A minibinder against the AbiEi antitoxin C-terminal domain-containing protein

The target is an AbiEi antitoxin C-terminal domain-containing protein, with this sequence: MLTDVELLRRMERAPLRTARYADLEELGSNVWRALDRLAEQGAVARITKGVYTVPPAGEDGRTWKPTIEAAGLAVATARFGERNAILMGLGAARHWTAIPRAIAVTTVAVPELRQPVRLDGGGTVHMIPRDLDRVEAQLEDTELGEGLVTTPRQTMYDLLMRPNQGKLPDAARDAARNFRGQVSGDDLAEICEWYGRANDAVRDMVRDLRYGPFVA

The starting design is a helical minibinder of 72 residues: SLSPVERDARRIILPYFRADEVEPLMALFAELLSERRSEAGQRRLGEILRRRTREVAASGGTAEDLAAALRR

Predicted complex (target, then binder):
């Protein structure tokens, strides 16, 4: 018989401290009642239908909510499995501080097309189908634990090649420009080489990074 | 700058280890790569890195486990 403490510990060890109710239900017949008790106590929070997370230490799940970026990555990871979701685009730009303020959308690379997810705390998670073996990502800390985020140069490339994926193209273009302190012209050119593709925005950025007032 | 084999190696290990663990692994890989006299030997080392990384990741192993596996 699974106690409330054992359920909480299992969730704390899940990727990004987040689990689907459907997966937890397999642990025992009392899981619904245990989740209900834990939620009433503030030990867990529902972040969207059927998906629950354990808040960071010291937070009350009844009032705390995760950032849209952490929540979006956590939901996608719970759905597709560990290492099968990657924070990208506008979401990765937030992670890398290329967007200085919270925004109402995030984007996550996933293996299969899915409808956008509305979060209980507000905002929308766009799930972008990609070949995840052909996306440059690294393991990063989030407020919910370790997860995958596109590298700065991959993020910059994505924002320039497809500024409309998060439906905020001006924000995507501004964020791409804010990567100039993190991404060199050679870094961006290497991503272009890897894909064998560059649109005018990417080519212009490579030139600007290489030949602007950046030569010491 | 990184050679093509080194760039591929970095992309292979980045999803499995923390940023501060990746740089020592890349330094080790570059050292092992420099001991190879041919392009074929270097490509073989790249394939070994890919295999070892998958094995270590599948077992829940650490960056130190991968470093040890590569030194063999």

The site centres on the target's stretch from Glu136 to Asp141, which passes from a loop into a strand, together with Arg83 from another loop and the helical residues Arg153 and Trp194. The binder meets it with its first helix and the loop that follows. Binder Arg11 lies against target Glu136 and Trp194, Leu14 against the strand, and Pro15 and Tyr16 beside target Arg83, while binder Arg18 reaches target Asp141.

All structures and binding effects here are computed, and none is measured. Each step mutates the best design so far, which is called the parent.

If the binder is edited by changing arginine 7 to serine, it is predicted to bind more strongly. Arg7, in the first helix, only grazes target Glu190 and Glu193, and the serine makes no lasting contact at all. The contacts do not explain the gain, though they suggest that an arginine can be near acidic groups without contributing much. Ser7 is carried forward in the new parent.

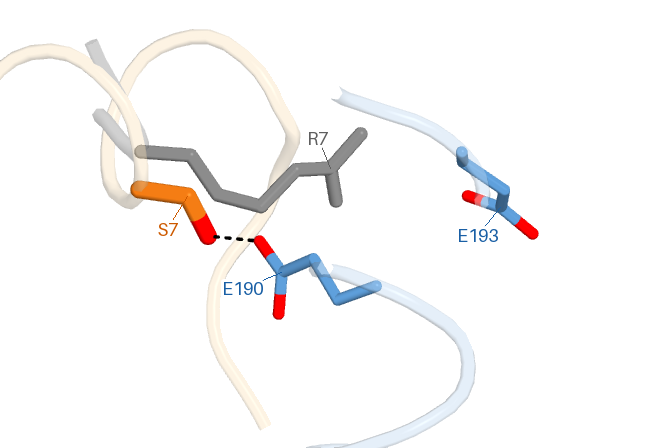
Arginine 7 to serine near target Glu190 and Glu193, with the old side chain in gray, the new one in orange and target residues in blue. Only one of the repeated predictions is pictured each time, with dashes for its possible hydrogen bonds; some don't hold up in repeat predictions, and the text doesn't count them.

The arginine 11 to tyrosine mutant, frankly, looks like a large step backward in the prediction. In the parent, Arg11 extends from the first helix to rest against target Glu136 and Trp194 and forms a salt bridge with the glutamate, although this brings it near the like charge of target Arg153. With tyrosine, the binder can no longer be placed reliably on the target. A ring might suit the tryptophan, but it probably cannot make up for the lost ion pair. Arg11 stays.

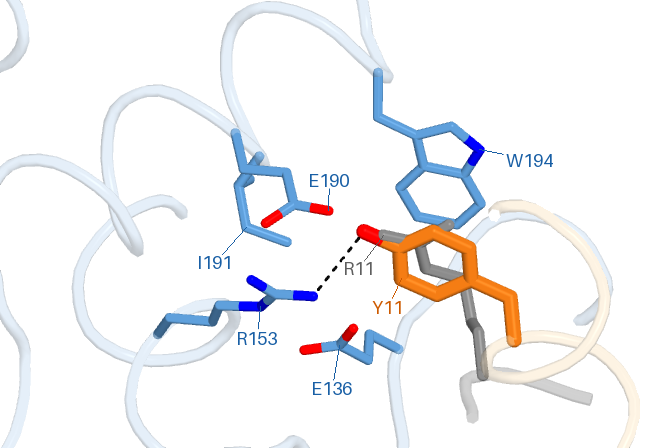
Arginine 11 to tyrosine, with target Glu136, Arg153, Glu190, Ile191 and Trp194.

For the arginine 11 to methionine variant, the computed verdict is a severely impaired binder. Methionine keeps a long, flexible chain and removes any repulsion from target Arg153, yet no dependable binding mode emerges. The likely lesson is that pairing with target Glu136 is worth more than the nearby positive charge costs. The parent is kept.

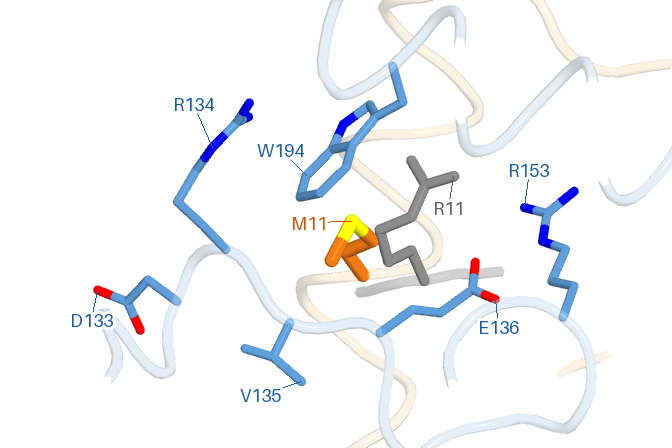
Arginine 11 to methionine, with target Asp133 through Glu136, Arg153 and Trp194.

The affinity of the alanine 67 to serine variant is estimated to be close to that of the parent. This position lies in the binder's fourth helix, and neither side chain has a persistent contact with the target, so the added hydroxyl has no evident partner there. The mutation is not taken up.

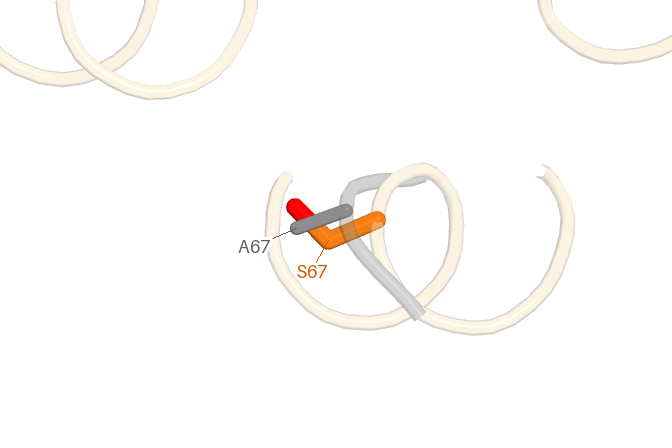
Alanine 67 to serine, with no target residue close enough to be drawn.

Against the target, the arginine 11 to phenylalanine variant is predicted to perform far worse than the parent. Phenylalanine offers a nonpolar face but no charge for target Glu136, and the modelled complex again becomes uncertain. Three neutral replacements have now fared alike, which points to the salt bridge, perhaps together with arginine's reach, as what this position supplies. Arg11 is retained.

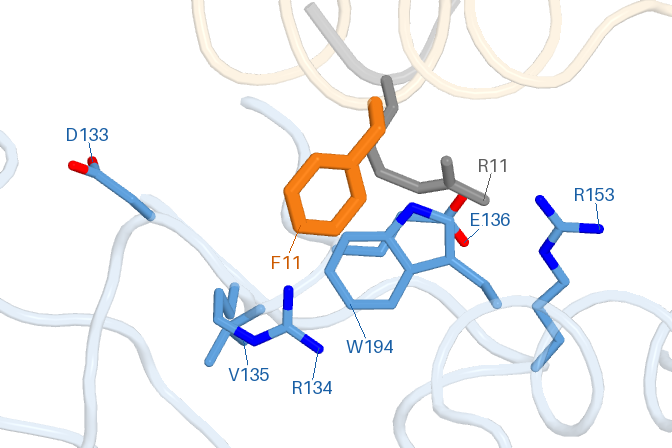
Arginine 11 to phenylalanine, with target Asp133 through Glu136, Arg153 and Trp194.

If leucine 14 is changed to arginine, the binder is expected to hold the target less strongly. Leu14, in the first helix, leans on target Gln138 and makes a main-chain hydrogen bond with the backbone of target Leu139. Arginine keeps both, and adds packing against target Thr151 and a salt bridge with Glu136. It also puts another positive charge near target Arg153, where binder Arg11 already pairs with that glutamate, so crowding of charge may outweigh the new contacts. Leu14 remains in the parent.

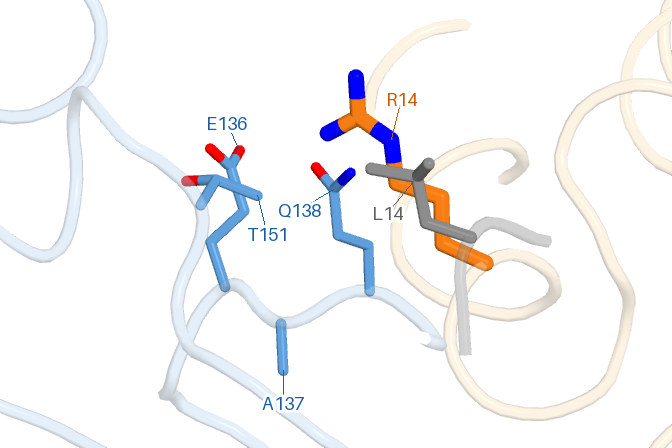
Leucine 14 to arginine, with target Glu136, Ala137, Gln138 and Thr151.

The arginine 18 to alanine mutant looks, as modelled, like a major setback. Arg18 sits in the loop after the first helix, and in the current parent it forms salt bridges with both Asp141 and Glu146 of the target. Alanine has neither the length nor the charge to engage these strand residues, and the binder loses its well-defined placement. This acidic patch appears to be a second electrostatic anchor, and the mutation is dropped.

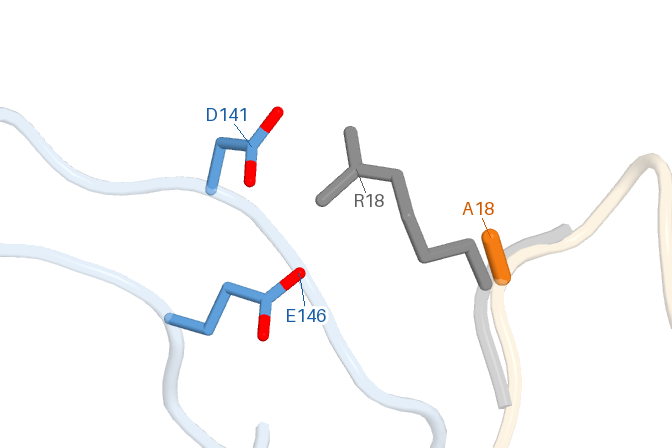
Arginine 18 to alanine, with target Asp141 and Glu146.

For the variant combining phenylalanine 17 to leucine with arginine 18 to histidine, the predicted verdict is a much weaker binder. In the parent's loop, Phe17 only brushes target Leu139 while Arg18 holds the acidic pair; the double mutant has no trustworthy docked arrangement. Histidine is shorter than arginine and mostly neutral, so lost salt bridges would fit the alanine result, but the leucine's share cannot be separated. Neither mutation is kept.

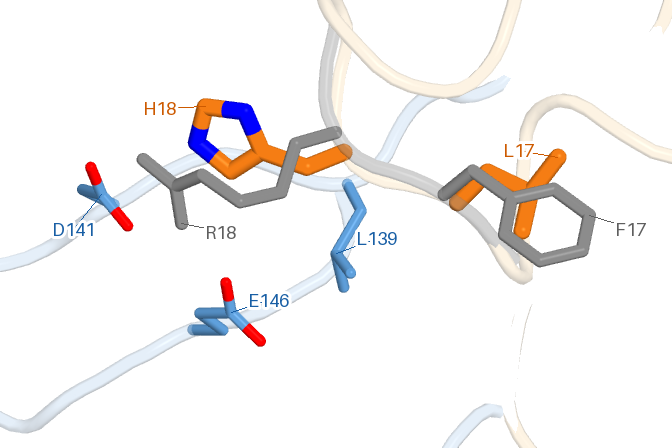
Phenylalanine 17 to leucine and arginine 18 to histidine, with target Leu139, Asp141 and Glu146.

The affinity of the leucine 14 to threonine variant is estimated to be far below that of the parent. The complex is too uncertain to show what becomes of the contacts with target Gln138 and Leu139. Threonine is short, polar and branched at its beta carbon, so it may cover the glutamine poorly or disturb the helix where its backbone meets the target strand. The parent is unchanged.

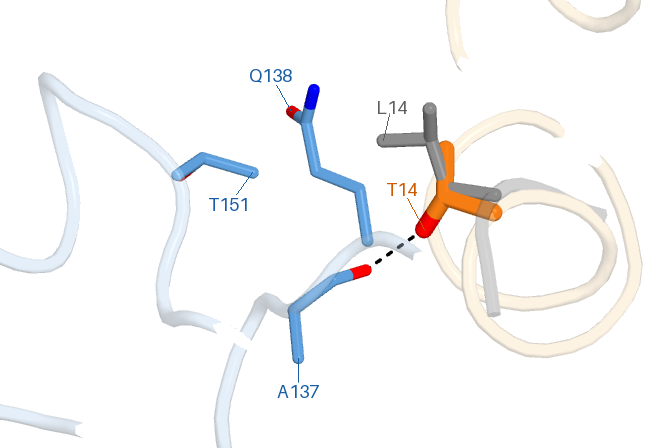
Leucine 14 to threonine, with target Ala137, Gln138 and Thr151.

Against the target, the proline 15 to lysine variant is predicted to perform far better than the parent. Pro15, near the end of the first helix, contributes only a hydrogen bond from its backbone to target Arg83. Lysine preserves that bond, lies along target Ala137 and Leu148, and hydrogen bonds to the backbone of target Leu132 and Val135.

This suits both parts of a lysine, since its methylene chain can cover nonpolar strand residues while its amino group donates to carbonyls in the loop. The added contacts probably account for the gain, though removing a proline may also ease the helix. Lys15 joins the parent.

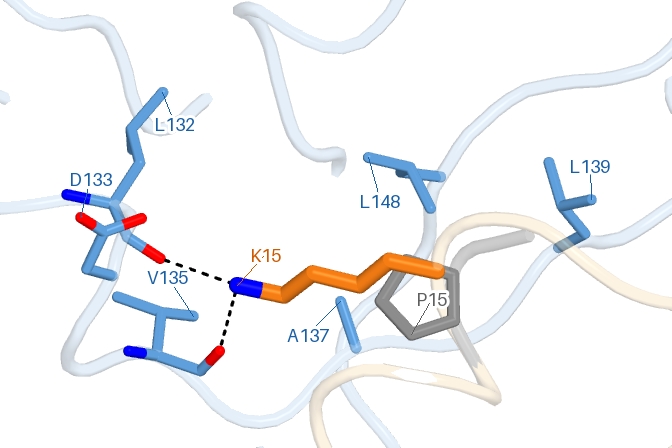
Proline 15 to lysine, with target Leu132, Asp133, Val135, Ala137, Leu139 and Leu148.

If arginine 54 is changed to tyrosine, the design is expected to bind about as strongly as the parent. Arg54 reaches from the binder's third helix to form a salt bridge with target Asp133, whereas tyrosine finds no consistent partner. This ion pair seems to add little, as is common when water competes well for both charges. With nothing gained, Arg54 stays.

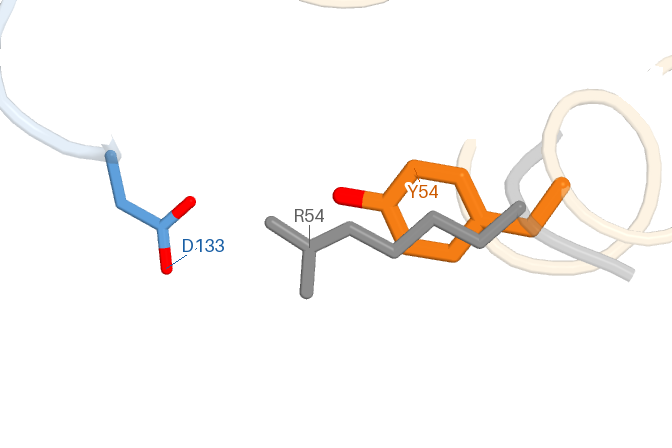
Arginine 54 to tyrosine, with target Asp133.

The mutant carrying both aspartate 8 to glutamate and leucine 14 to methionine looks like an improvement in the prediction. Both lie in the first helix. Glu8 skims target Trp194 as the aspartate does, and Met14 keeps the packing on target Gln138 and the backbone hydrogen bond with Leu139. Methionine may settle more comfortably against the strand, and glutamate generally favors a helix more than aspartate does, but the unchanged contacts leave the gain unexplained. Neither mutation can be credited alone, and both are carried forward.

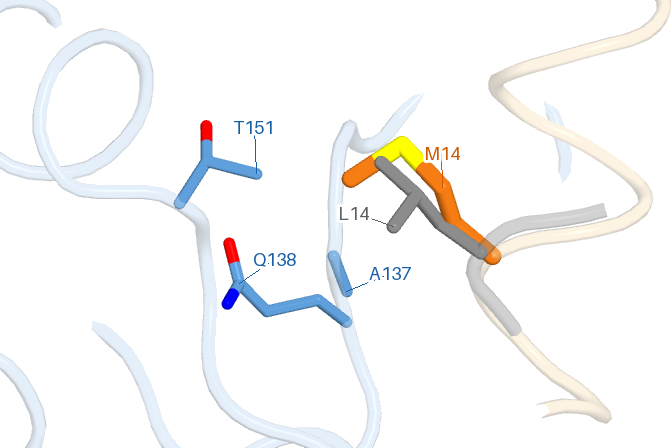
Leucine 14 to methionine, with target Ala137, Gln138 and Thr151.

For the phenylalanine 17 to tyrosine variant, the computed verdict is an equivalent binder. Either ring at this loop position makes only glancing contact with target Leu139, and the hydroxyl picks up no new interaction with the target. The parent keeps Phe17.

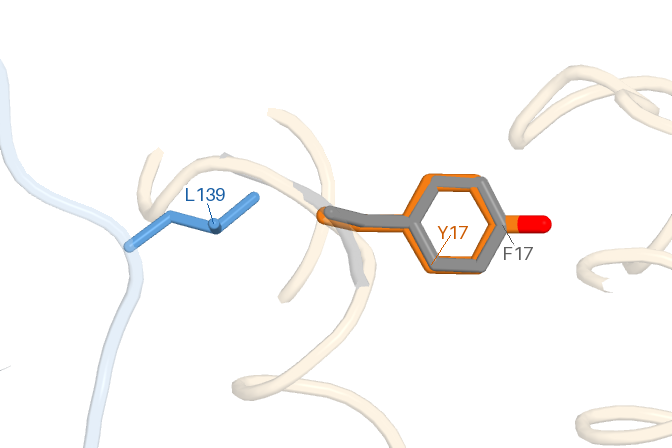
Phenylalanine 17 to tyrosine, with target Leu139.

The affinity of the isoleucine 12 to threonine variant is estimated to be about that of the parent. Although position 12 is next to Arg11 in the binder's first helix, neither residue there steadily engages the target. A hydrogen bond does appear between binder Glu8 and target Trp194, but it brings no clear benefit, and Ile12 is retained.

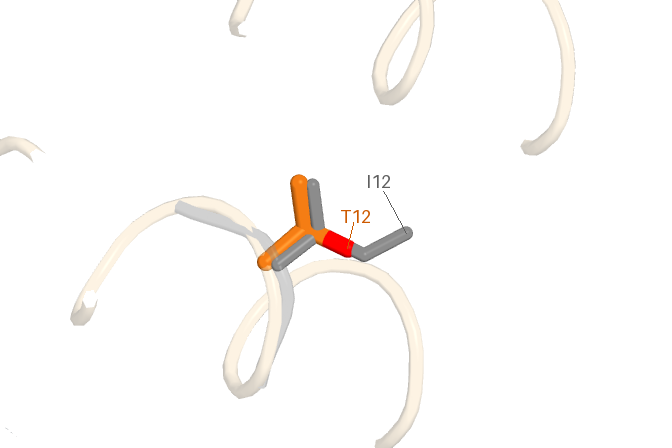
Isoleucine 12 to threonine, with no target residue near enough to be shown.

Against the target, the variant combining tyrosine 16 to glutamate with arginine 54 to tyrosine is predicted to perform far worse than the parent. In the parent, Tyr16 of the first helix rests against target Arg83 and Arg54 pairs with target Asp133; with both replaced, the binder has no convincing position. Since the mutation at 54 is roughly neutral by itself in an earlier parent, suspicion falls mainly on position 16. Glutamate could in principle pair with an arginine, but Arg83 seems to prefer a broad aromatic surface. Both mutations are discarded.

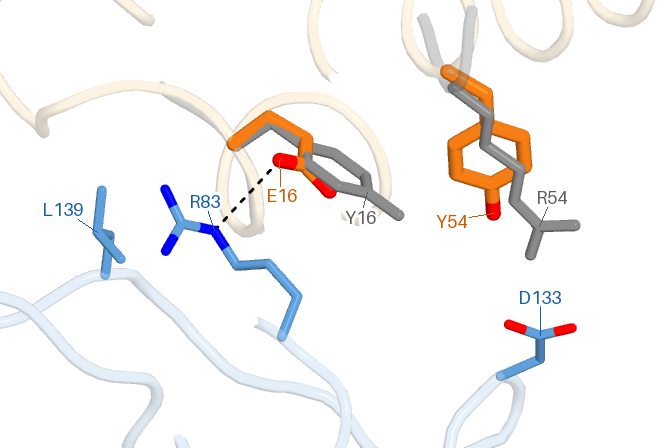
Tyrosine 16 to glutamate and arginine 54 to tyrosine, with target Arg83, Asp133 and Leu139.

The best design overall carries arginine 7 to serine, aspartate 8 to glutamate, leucine 14 to methionine and proline 15 to lysine. It is predicted to bind far better than the starting design, and its interface is modelled with confidence.

Its sequence is: SLSPVESEARRIIMKYFRADEVEPLMALFAELLSERRSEAGQRRLGEILRRRTREVAASGGTAEDLAAALRR

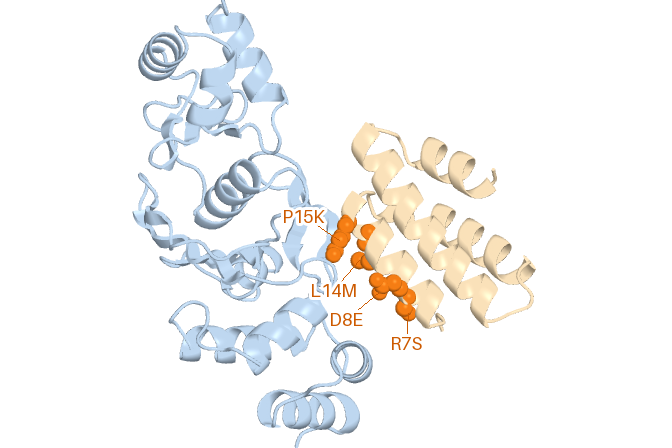
The whole final complex, with the target in pale blue, the binder in pale orange and the side chains that differ from the start as orange spheres.

The predictions favor a binder whose interface is concentrated at positions 11, 14, 15, 16 and 18. They favor arginine at both ends of this segment, with Arg11 against target Glu136 and Trp194 and Arg18 bridging target Asp141 and Glu146. Position 14 does best with a fairly long nonpolar side chain, methionine or leucine, on target Gln138, with its backbone bonded to Leu139. Lysine at 15 gives the clearest gain, crossing target Ala137 and Leu148 to reach the loop backbone, and position 16 probably needs its aromatic ring against target Arg83. Away from this core, serine is preferred to arginine at 7, and the single mutations tried at 12, 17, 54 and 67 make little difference.

The changes to avoid, on these predictions, are neutral replacements for Arg11 or Arg18, threonine or arginine at 14, and probably an acid at 16. A salt bridge has to be judged in its setting: those from binder positions 11 and 18 appear essential, the one from 54 appears dispensable, and the one added at 14, close to target Arg153, comes with weaker predicted binding.